Side-chain swaps in a minibinder against a DUF7344 protein

The target is a DUF7344 domain-containing protein from Halobacteria.

Target sequence: MTEGDPNKTTDEPTEAKDTVGDPDGAPDPILELDEVFVALGHPRRRYLLYALVNGSTEAPLSDLAADIAAWELDKPASEVTAAEQRDVHISLYHSHVPRLASLGIVDYHEAENVIVRAVNTAQVRAVLEGAGAELDSRQESHARDTR

Starting binder: SSRPERLRRAIRKLERLLRIAMRTLERKIEAAKGRSGRRERRLKRKREEAERSYENIVAPLLEKLAEAEAAAAAQ

Here is the predicted structure of the unmutated complex.
């Protein structure tokens, strides 16, 4: 008894991109140009990216928070208070790092508390090298020199 | 290149990239109309966020350009 004819199901595949349930073996995210603007649209995210592309293959999240606080407040890292560092740390941990990770631009290794480059870092670097050099020369220099 | 010229080049490059991104998103939004309201709304949010992000990038550049132009005129 062959039952066989399934109508060809209408394809409905698209919403798979919204699922968060594919962490293993998933294809690398494709970075769209509008997403590059989103990634670069916040100075803390730009600072983090400069630190990763100009020297360090990895950056401890707590160190990055202290460095950003020092840069934003224009003072030596030794003068950054715990409250100032914590404010930046919270924004990195809860907002900026997840945003960049969802775009495949960074990876966050929570057990080691470090941020590393990921598959799409190179695409963002190309835009940073052009417009970013003029936008953020002090920010880039601070990130490079600290790390 | 002078600093004003470098800044103008950077701004023009960003404007061109934004136009490409907006054109791509507009095509995707139009294609989603009548097929998937959820996808259409998501794409519209992406367009709004990209526009805001562009403004956050370009506004400081325009400020730096004005400063660089003033410094060059004082030469």
């Amino acid at each position: 008894m062959t039952e066989g004819d399934p109508n060809k199901t209408t394809d409905e595949p698209t919403e798979a991109k919204d699922t968060v349930g594919d962490p293993d073996g998933a294809p690398d995210p494709i970075l769209e140009l509008d997403e590059v603007f989103v990634a670069l649209g916040h100075p803390r995210r730009r600072y983090l990216l400069y630190a990763l592309v100009n020297g360090s293959t990895e950056a401890p999240l707590s160190d990055l928070a202290a460095d950003i606080a020092a840069w934003e407040l224009d003072k030596p890292a030794s003068e950054v208070t715990a409250a100032e560092q914590r404010d930046v740390h919270i924004s990195l941990y809860h907002s900026h790092v997840p945003r960049l990770a969802s775009l495949g631009i960074v990876d966050y290794h929570e057990a080691e508390n470090v941020i590393v480059r990921a598959v799409n870092t190179a695409q963002v670097r190309a835009v940073l090298e052009g417009a970013g050099a003029e936008l953020d020369s002090r920010q880039e220099s601070h990130a490079r020199d600290t790390r | 290149s002078s600093r004003p010229e470098r800044l103008r080049r950077a701004i023009r490059k960003l404007e061109r990239l934004l136009r490409i991104a907006m054109r791509t998103l507009e095509r995707k939004i139009e294609a989603a109309k009548g097929r998937s309201g959820r996808r259409e709304r998501r794409l519209k949010r992406k367009r709004e966020e990209a526009e805001r992000s562009y403004e956050n990038i370009v506004a400081p550049l325009l400020e730096k350009l004005a400063e660089a132009e003033a410094a060059a005129a004082a030469q």

All structures and binding changes here are computed predictions, not laboratory measurements.

1. Problem: Is K28Q in the binder a predicted upgrade? Solution: No, a large downgrade. K28, on the binder's first helix, forms a salt bridge with E32 in a target loop. Glutamine is polar but uncharged, and the variant finds no reliable binding pose, which suggests that the charge pair helps anchor the helix. The starting binder remains the parent sequence.

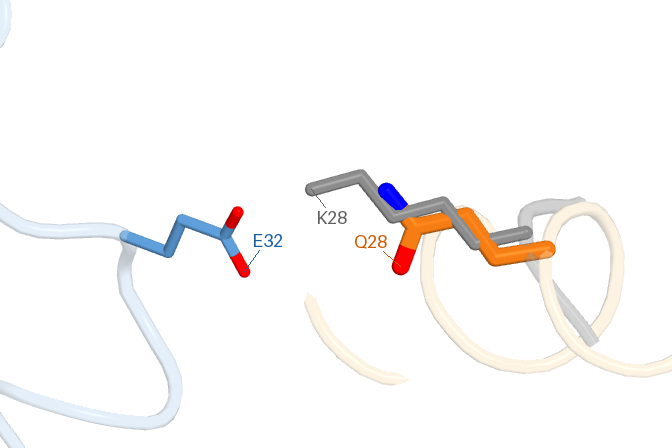
K28Q beside target E32, with the old side chain gray, the new one orange and target residues blue. The close-ups each come from a single predicted structure, whose polar contacts are dashed; the text follows the consensus of the predictions, so the two can differ.

2. Problem: Does L62R leave predicted binding intact? Solution: Yes, and it improves it. Position 62, on the second helix, has no lasting contact with the target as either leucine or arginine. The binder shifts its pose, but direct contacts do not explain the gain. L62R joins the parent sequence.

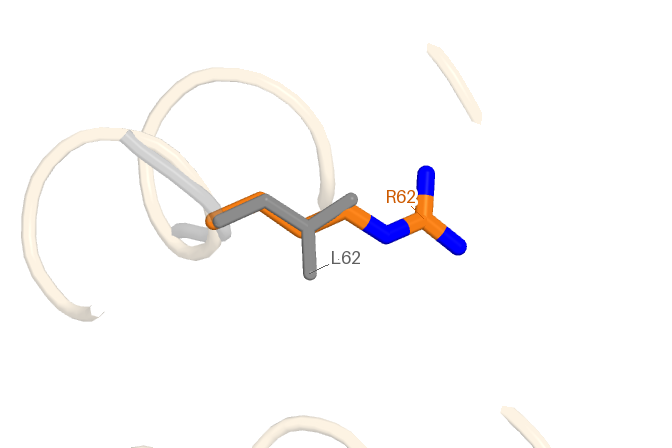
L62R, with the old binder overlaid on the new pose and no target residue near enough to draw.

3. Problem: Is predicted binding diminished in the L14I variant? Solution: Yes, greatly. L14, on the first helix, only grazes target F37 in the parent sequence. Isoleucine presses more fully against that ring, and the pose moves. Its branch close to the backbone may disturb the fit of the helix despite the added contact. L14 stays.

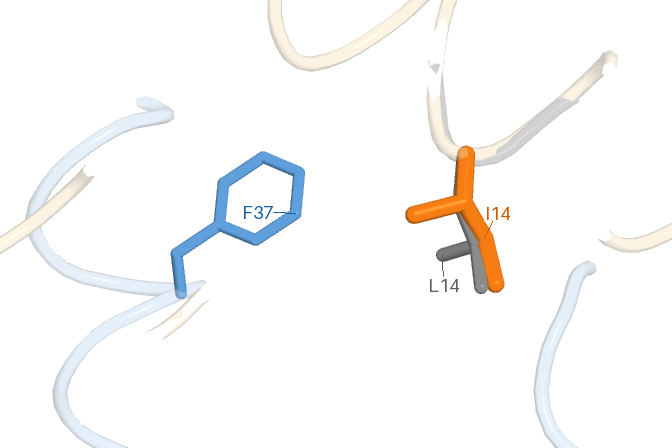
L14I near target F37, with the old binder overlaid on the new pose.

4. Problem: R38F/I57K, good idea or bad idea for binding? Solution: Bad idea; predicted binding drops steeply, and no dependable pose remains. Both positions lie on the second helix. R38 has no regular target partner, whereas I57 nestles against target F37, L40 and G41. Burying a lysine in that nonpolar patch is the likelier cause, though this round cannot separate the swaps. Neither is kept.

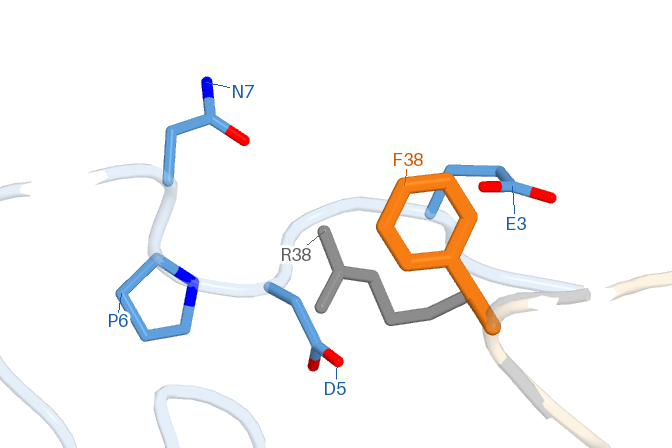
R38F, overlaid on the earlier pose, with target E3, D5, P6 and N7.

5. Problem: Does A21F count as a predicted upgrade? Solution: No, it is a severe downgrade. The small methyl group of A21, on the first helix, fits against target L33 and D34. With phenylalanine the binder has no convincing placement, probably because the ring needs more room than this close approach allows. Alanine stays.

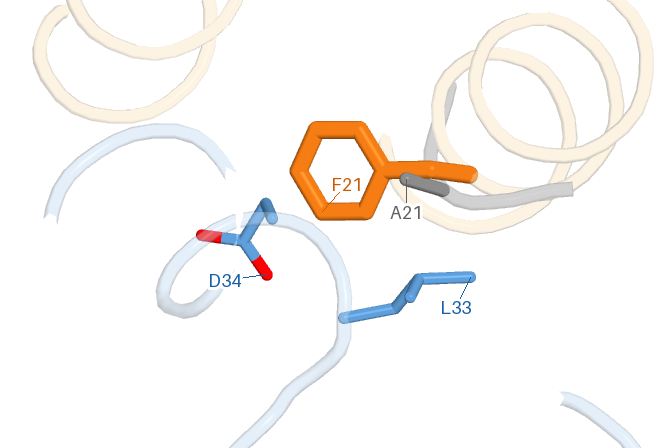
A21F, overlaid on the earlier pose, with target L33 and D34.

6. Problem: Is binding expected to survive L14F/I57K intact? Solution: No, it is heavily impaired in the prediction, with no settled pose. Binder L14 brushes target F37, and I57 covers F37, L40 and G41, so the pair brings both bulk and charge to one hydrophobic patch. Sharing I57K with round 4 strengthens the suspicion of lysine, but L14F could also contribute. Both are discarded.

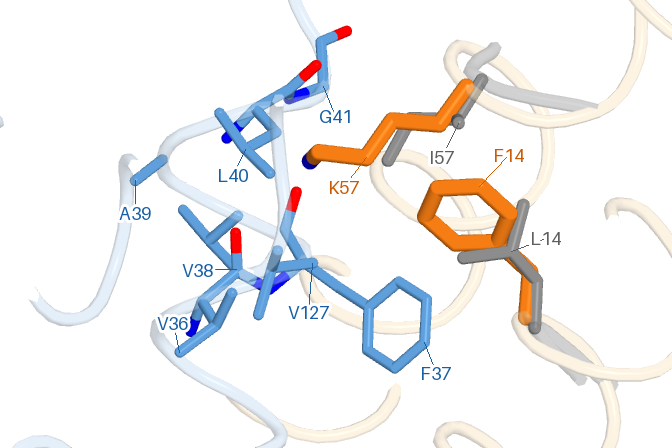
L14F/I57K, overlaid on the earlier pose, with target residues including F37, L40, G41 and V127.

7. Problem: Does the R42Y variant show diminished predicted binding? Solution: Yes, it is diminished. R42, on the second helix, pairs with target D18 in the starting design but has no consistent partner in the current parent sequence. Tyrosine finds none either, and the pose shifts. The contacts leave this loss unexplained, and R42 stays.

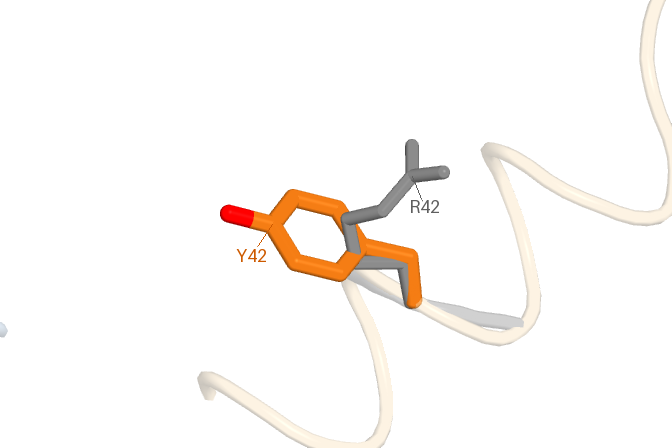
R42Y, with the old binder overlaid on the new pose and no target residue within drawing range.

8. Problem: Is K13R/S53D a good idea or a bad one for binding? Solution: A bad one; computed affinity falls sharply, and the pose becomes uncertain. K13, on the first helix, does not engage the target steadily, while S53, on the second, lies against target F37. A carboxylate beside that nonpolar ring would be costly to strip of water, although a role for K13R cannot be excluded. The parent sequence is unchanged.

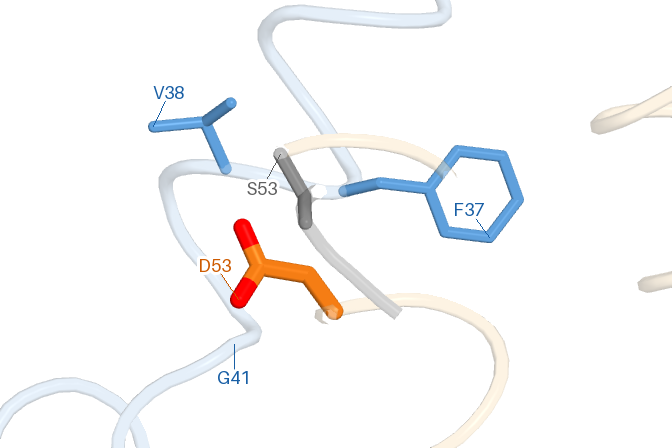
S53D with target F37, V38 and G41.

9. Problem: Is E49D an upgrade in the prediction? Solution: No, more of a sidegrade. E49, on the second helix, rests against target V38 and forms a salt bridge with target R99. The shorter aspartate loses the bridge and only skims V38 as the pose adjusts. That bridge therefore seems dispensable, but with nothing gained, E49 stays.

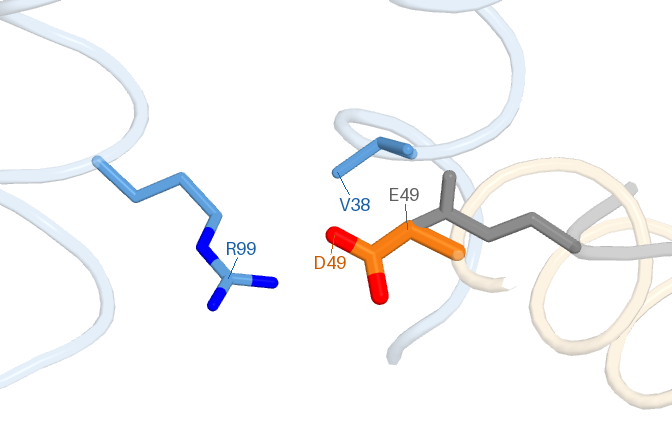
E49D with target V38 and R99.

10. Problem: Does L17F/R38I preserve predicted binding? Solution: No, it impairs it badly and leaves no credible pose. L17, on the first helix, sits against target L33 and F37, while binder R38 makes no sustained contact. A rigid ring may crowd the space that leucine fills. However, R38 is also replaced in round 4, so its loss could matter too. Neither swap goes forward.

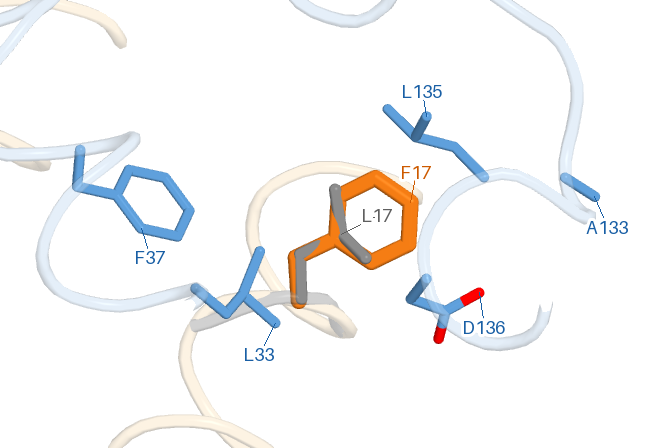
L17F, overlaid on the earlier pose, with target residues including L33, F37 and L135.

11. Problem: Is computed binding diminished by E49R/S53E? Solution: Yes, drastically, and the binder cannot be placed with confidence. Arginine replaces the glutamate that meets target V38 and R99, potentially turning attraction to R99 into repulsion. Meanwhile, S53E puts an acid beside target F37, as in round 8. Either could be responsible, and both are dropped.

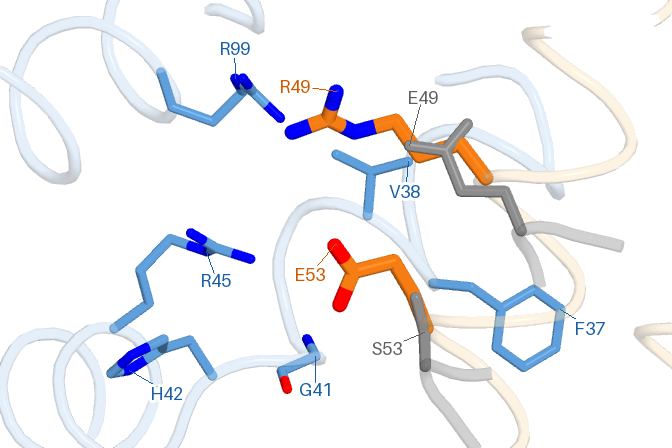
E49R/S53E with target residues including F37, V38, G41 and R99.

12. Problem: R42M, good or bad for binding? Solution: Neither, really; predicted binding holds steady. Arginine has no stable contact here, and methionine just brushes target D18. Read alongside round 7, this suggests that the positive charge is unnecessary and that a flexible chain suits the position better than an aromatic ring. R42 is retained.

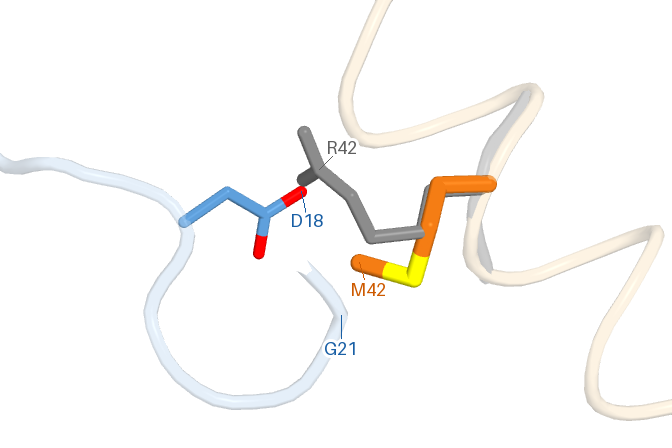
R42M near target D18 and G21, with the old binder overlaid on the new pose.

13. Problem: Is L18Y/S53G a predicted upgrade? Solution: Yes, an upgrade. On the first helix, tyrosine keeps leucine's contact with target F37 and offers it an aromatic partner. On the second, glycine only grazes target F37 and G41, where serine lay against F37, and binder E49 loosens from target V38. Better ring contact or extra room could explain the gain, but neither swap is tested alone. Both enter the parent sequence.

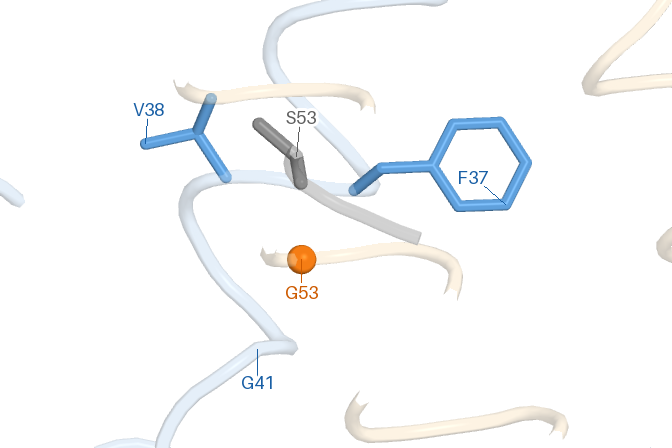
S53G with target F37, V38 and G41.

14. Problem: Does E49F/A50V leave modelled binding intact? Solution: No, it impairs it severely. Binder E49 now only skims target V38 and R99, and its neighbor A50 meets target D34. Phenylalanine leans on V38, and valine reaches both D34 and V38, but binder L25 loses its hold on D34. The added bulk may wedge the first helix away from the target. Neither swap is adopted.

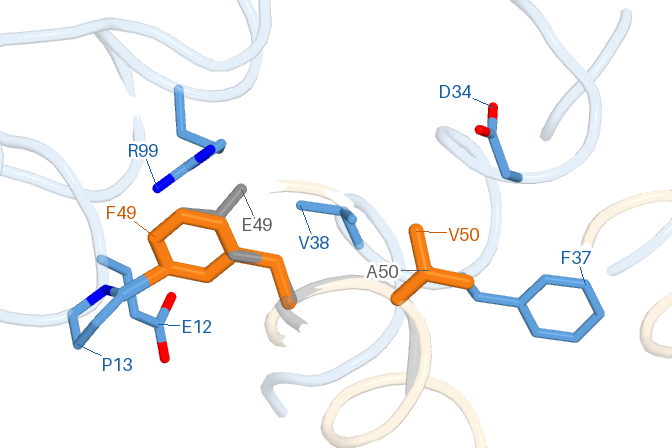
E49F/A50V, with the old binder overlaid on the new pose and target residues including D34, F37, V38 and R99.

15. Problem: Is binding predicted to be diminished in the A50G variant? Solution: No, it is essentially undiminished. Removing the methyl group trades firm contact with target D34 for glancing contacts with D34, F37 and V38. The methyl apparently contributes little, and being small may be what matters here. A50 stays.

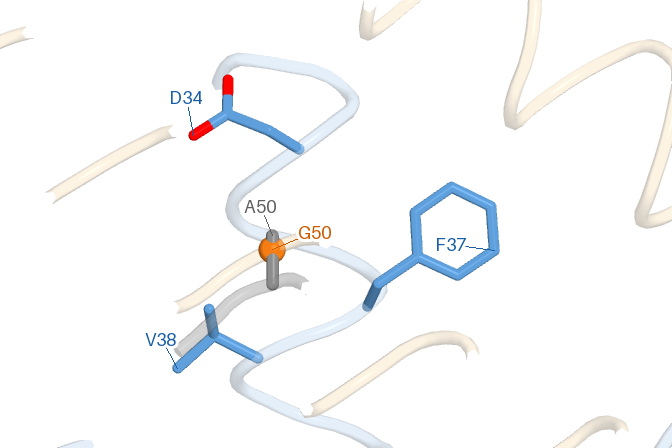
A50G with target D34, F37 and V38.

16. Problem: Is L17T a good or a bad idea for binding? Solution: Neither; expected affinity is about the same. Threonine maintains leucine's contacts with target L33 and F37, presumably through its methyl group. The position thus accepts a smaller, partly polar residue, which fits the possibility of crowding in round 10. The parent sequence keeps L17.

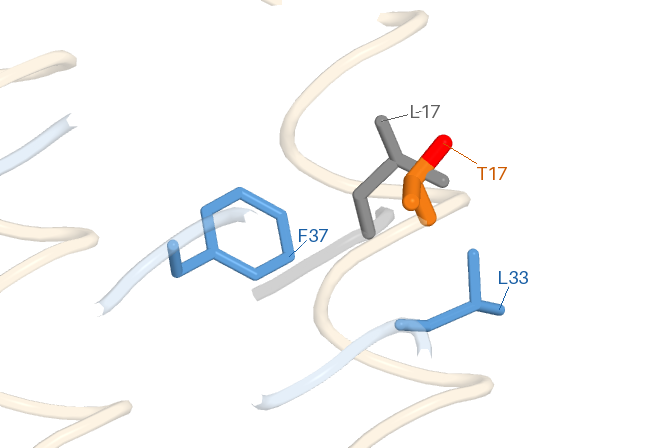
L17T with target L33 and F37.

17. Problem: Does K13F upgrade predicted binding? Solution: Yes, it does. Lysine has no enduring contact, whereas phenylalanine settles onto target V127, G130 and A131, where the small glycine and alanine probably leave room for a ring. Binder L17 now reaches V127 too, and binder R3 gains contact and a salt bridge with target E134. On the second helix, P60 and K64 give up side-chain packing with target L135, and L61 with E134. The new hydrophobic contact appears to outweigh those losses, and K13F is carried forward.

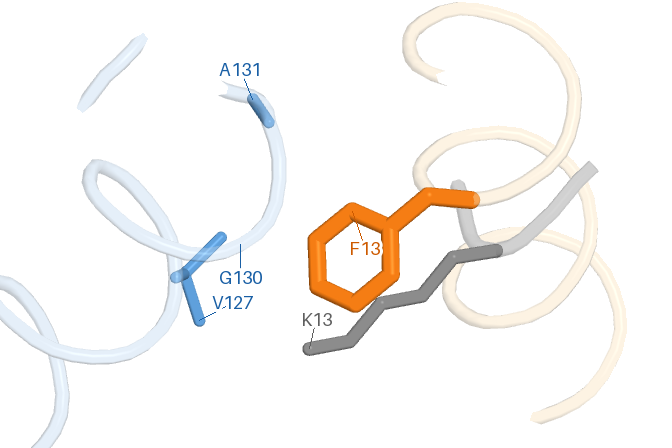
K13F with target V127, G130 and A131.

18. Problem: Does R3Q leave predicted binding intact? Solution: Yes, essentially untouched. R3, near the start of the first helix, lies along target E134 and forms a salt bridge with it. Glutamine supplies a hydrogen bond instead, while binder K64 loses one to the backbone of target L135. A neutral donor seems sufficient, perhaps because binder R6 also pairs with E134 in the parent sequence. R3 stays.

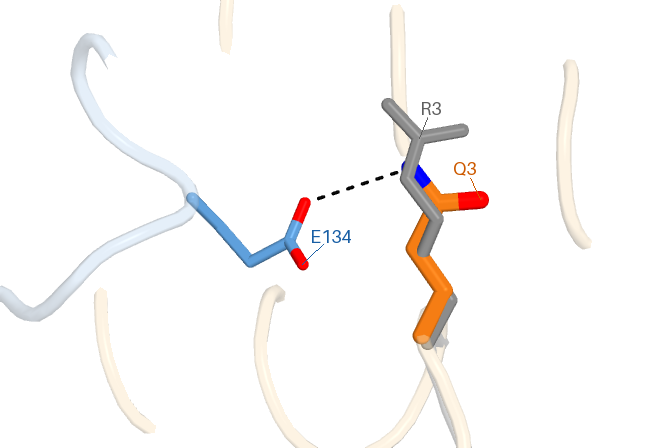
R3Q with target E134.

The best design comes from round 17. It carries K13F, L18Y, S53G and L62R, has a confidently modelled interface, and is predicted to bind far better than the starting binder.

Final binder: SSRPERLRRAIRFLERLYRIAMRTLERKIEAAKGRSGRRERRLKRKREEAERGYENIVAPLREKLAEAEAAAAAQ

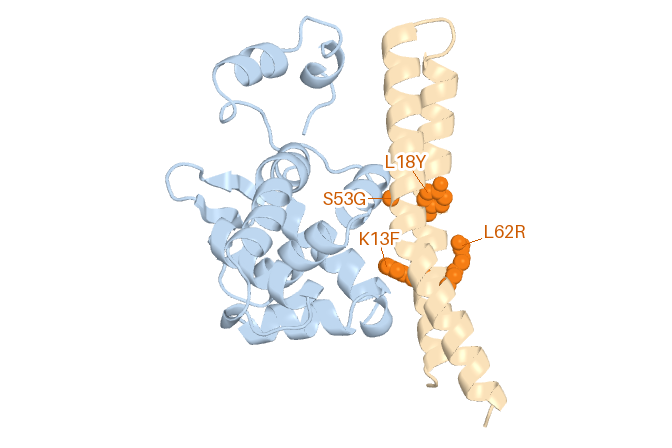
The whole final complex, with the target pale blue, the binder pale orange and side chains that differ from the start as orange spheres.

The predictions favor a hydrophobic core around target L33, F37 and L40, covered by binder L17, Y18, I20, Y54 and I57. They also favor an aromatic ring at binder position 13, over target V127, G130 and A131. Next to it, leucine at 14 is preferred to isoleucine, while position 17 accepts either leucine or threonine.

Where the helices approach closely, the predictions favor small residues: alanine at binder position 21, alanine or glycine at 50, and glycine at 53, whose benefit is seen only together with Y18.

Around the core, positive binder side chains meet target acids: K28 with E32, K46 with D34 and E35, and R3 and R6 with E134. K28 appears important, whereas the charge of R3 and the bridge from binder E49 to target R99 look optional. Arginine is favored over leucine at binder position 62, for reasons the contacts do not reveal.

The predictions argue against neutralizing binder K28 and against a ring at 21 or 42. Less certainly, because the evidence comes from paired swaps, they discourage lysine at 57, acids at 53, phenylalanine at 17 and added bulk at 49 and 50.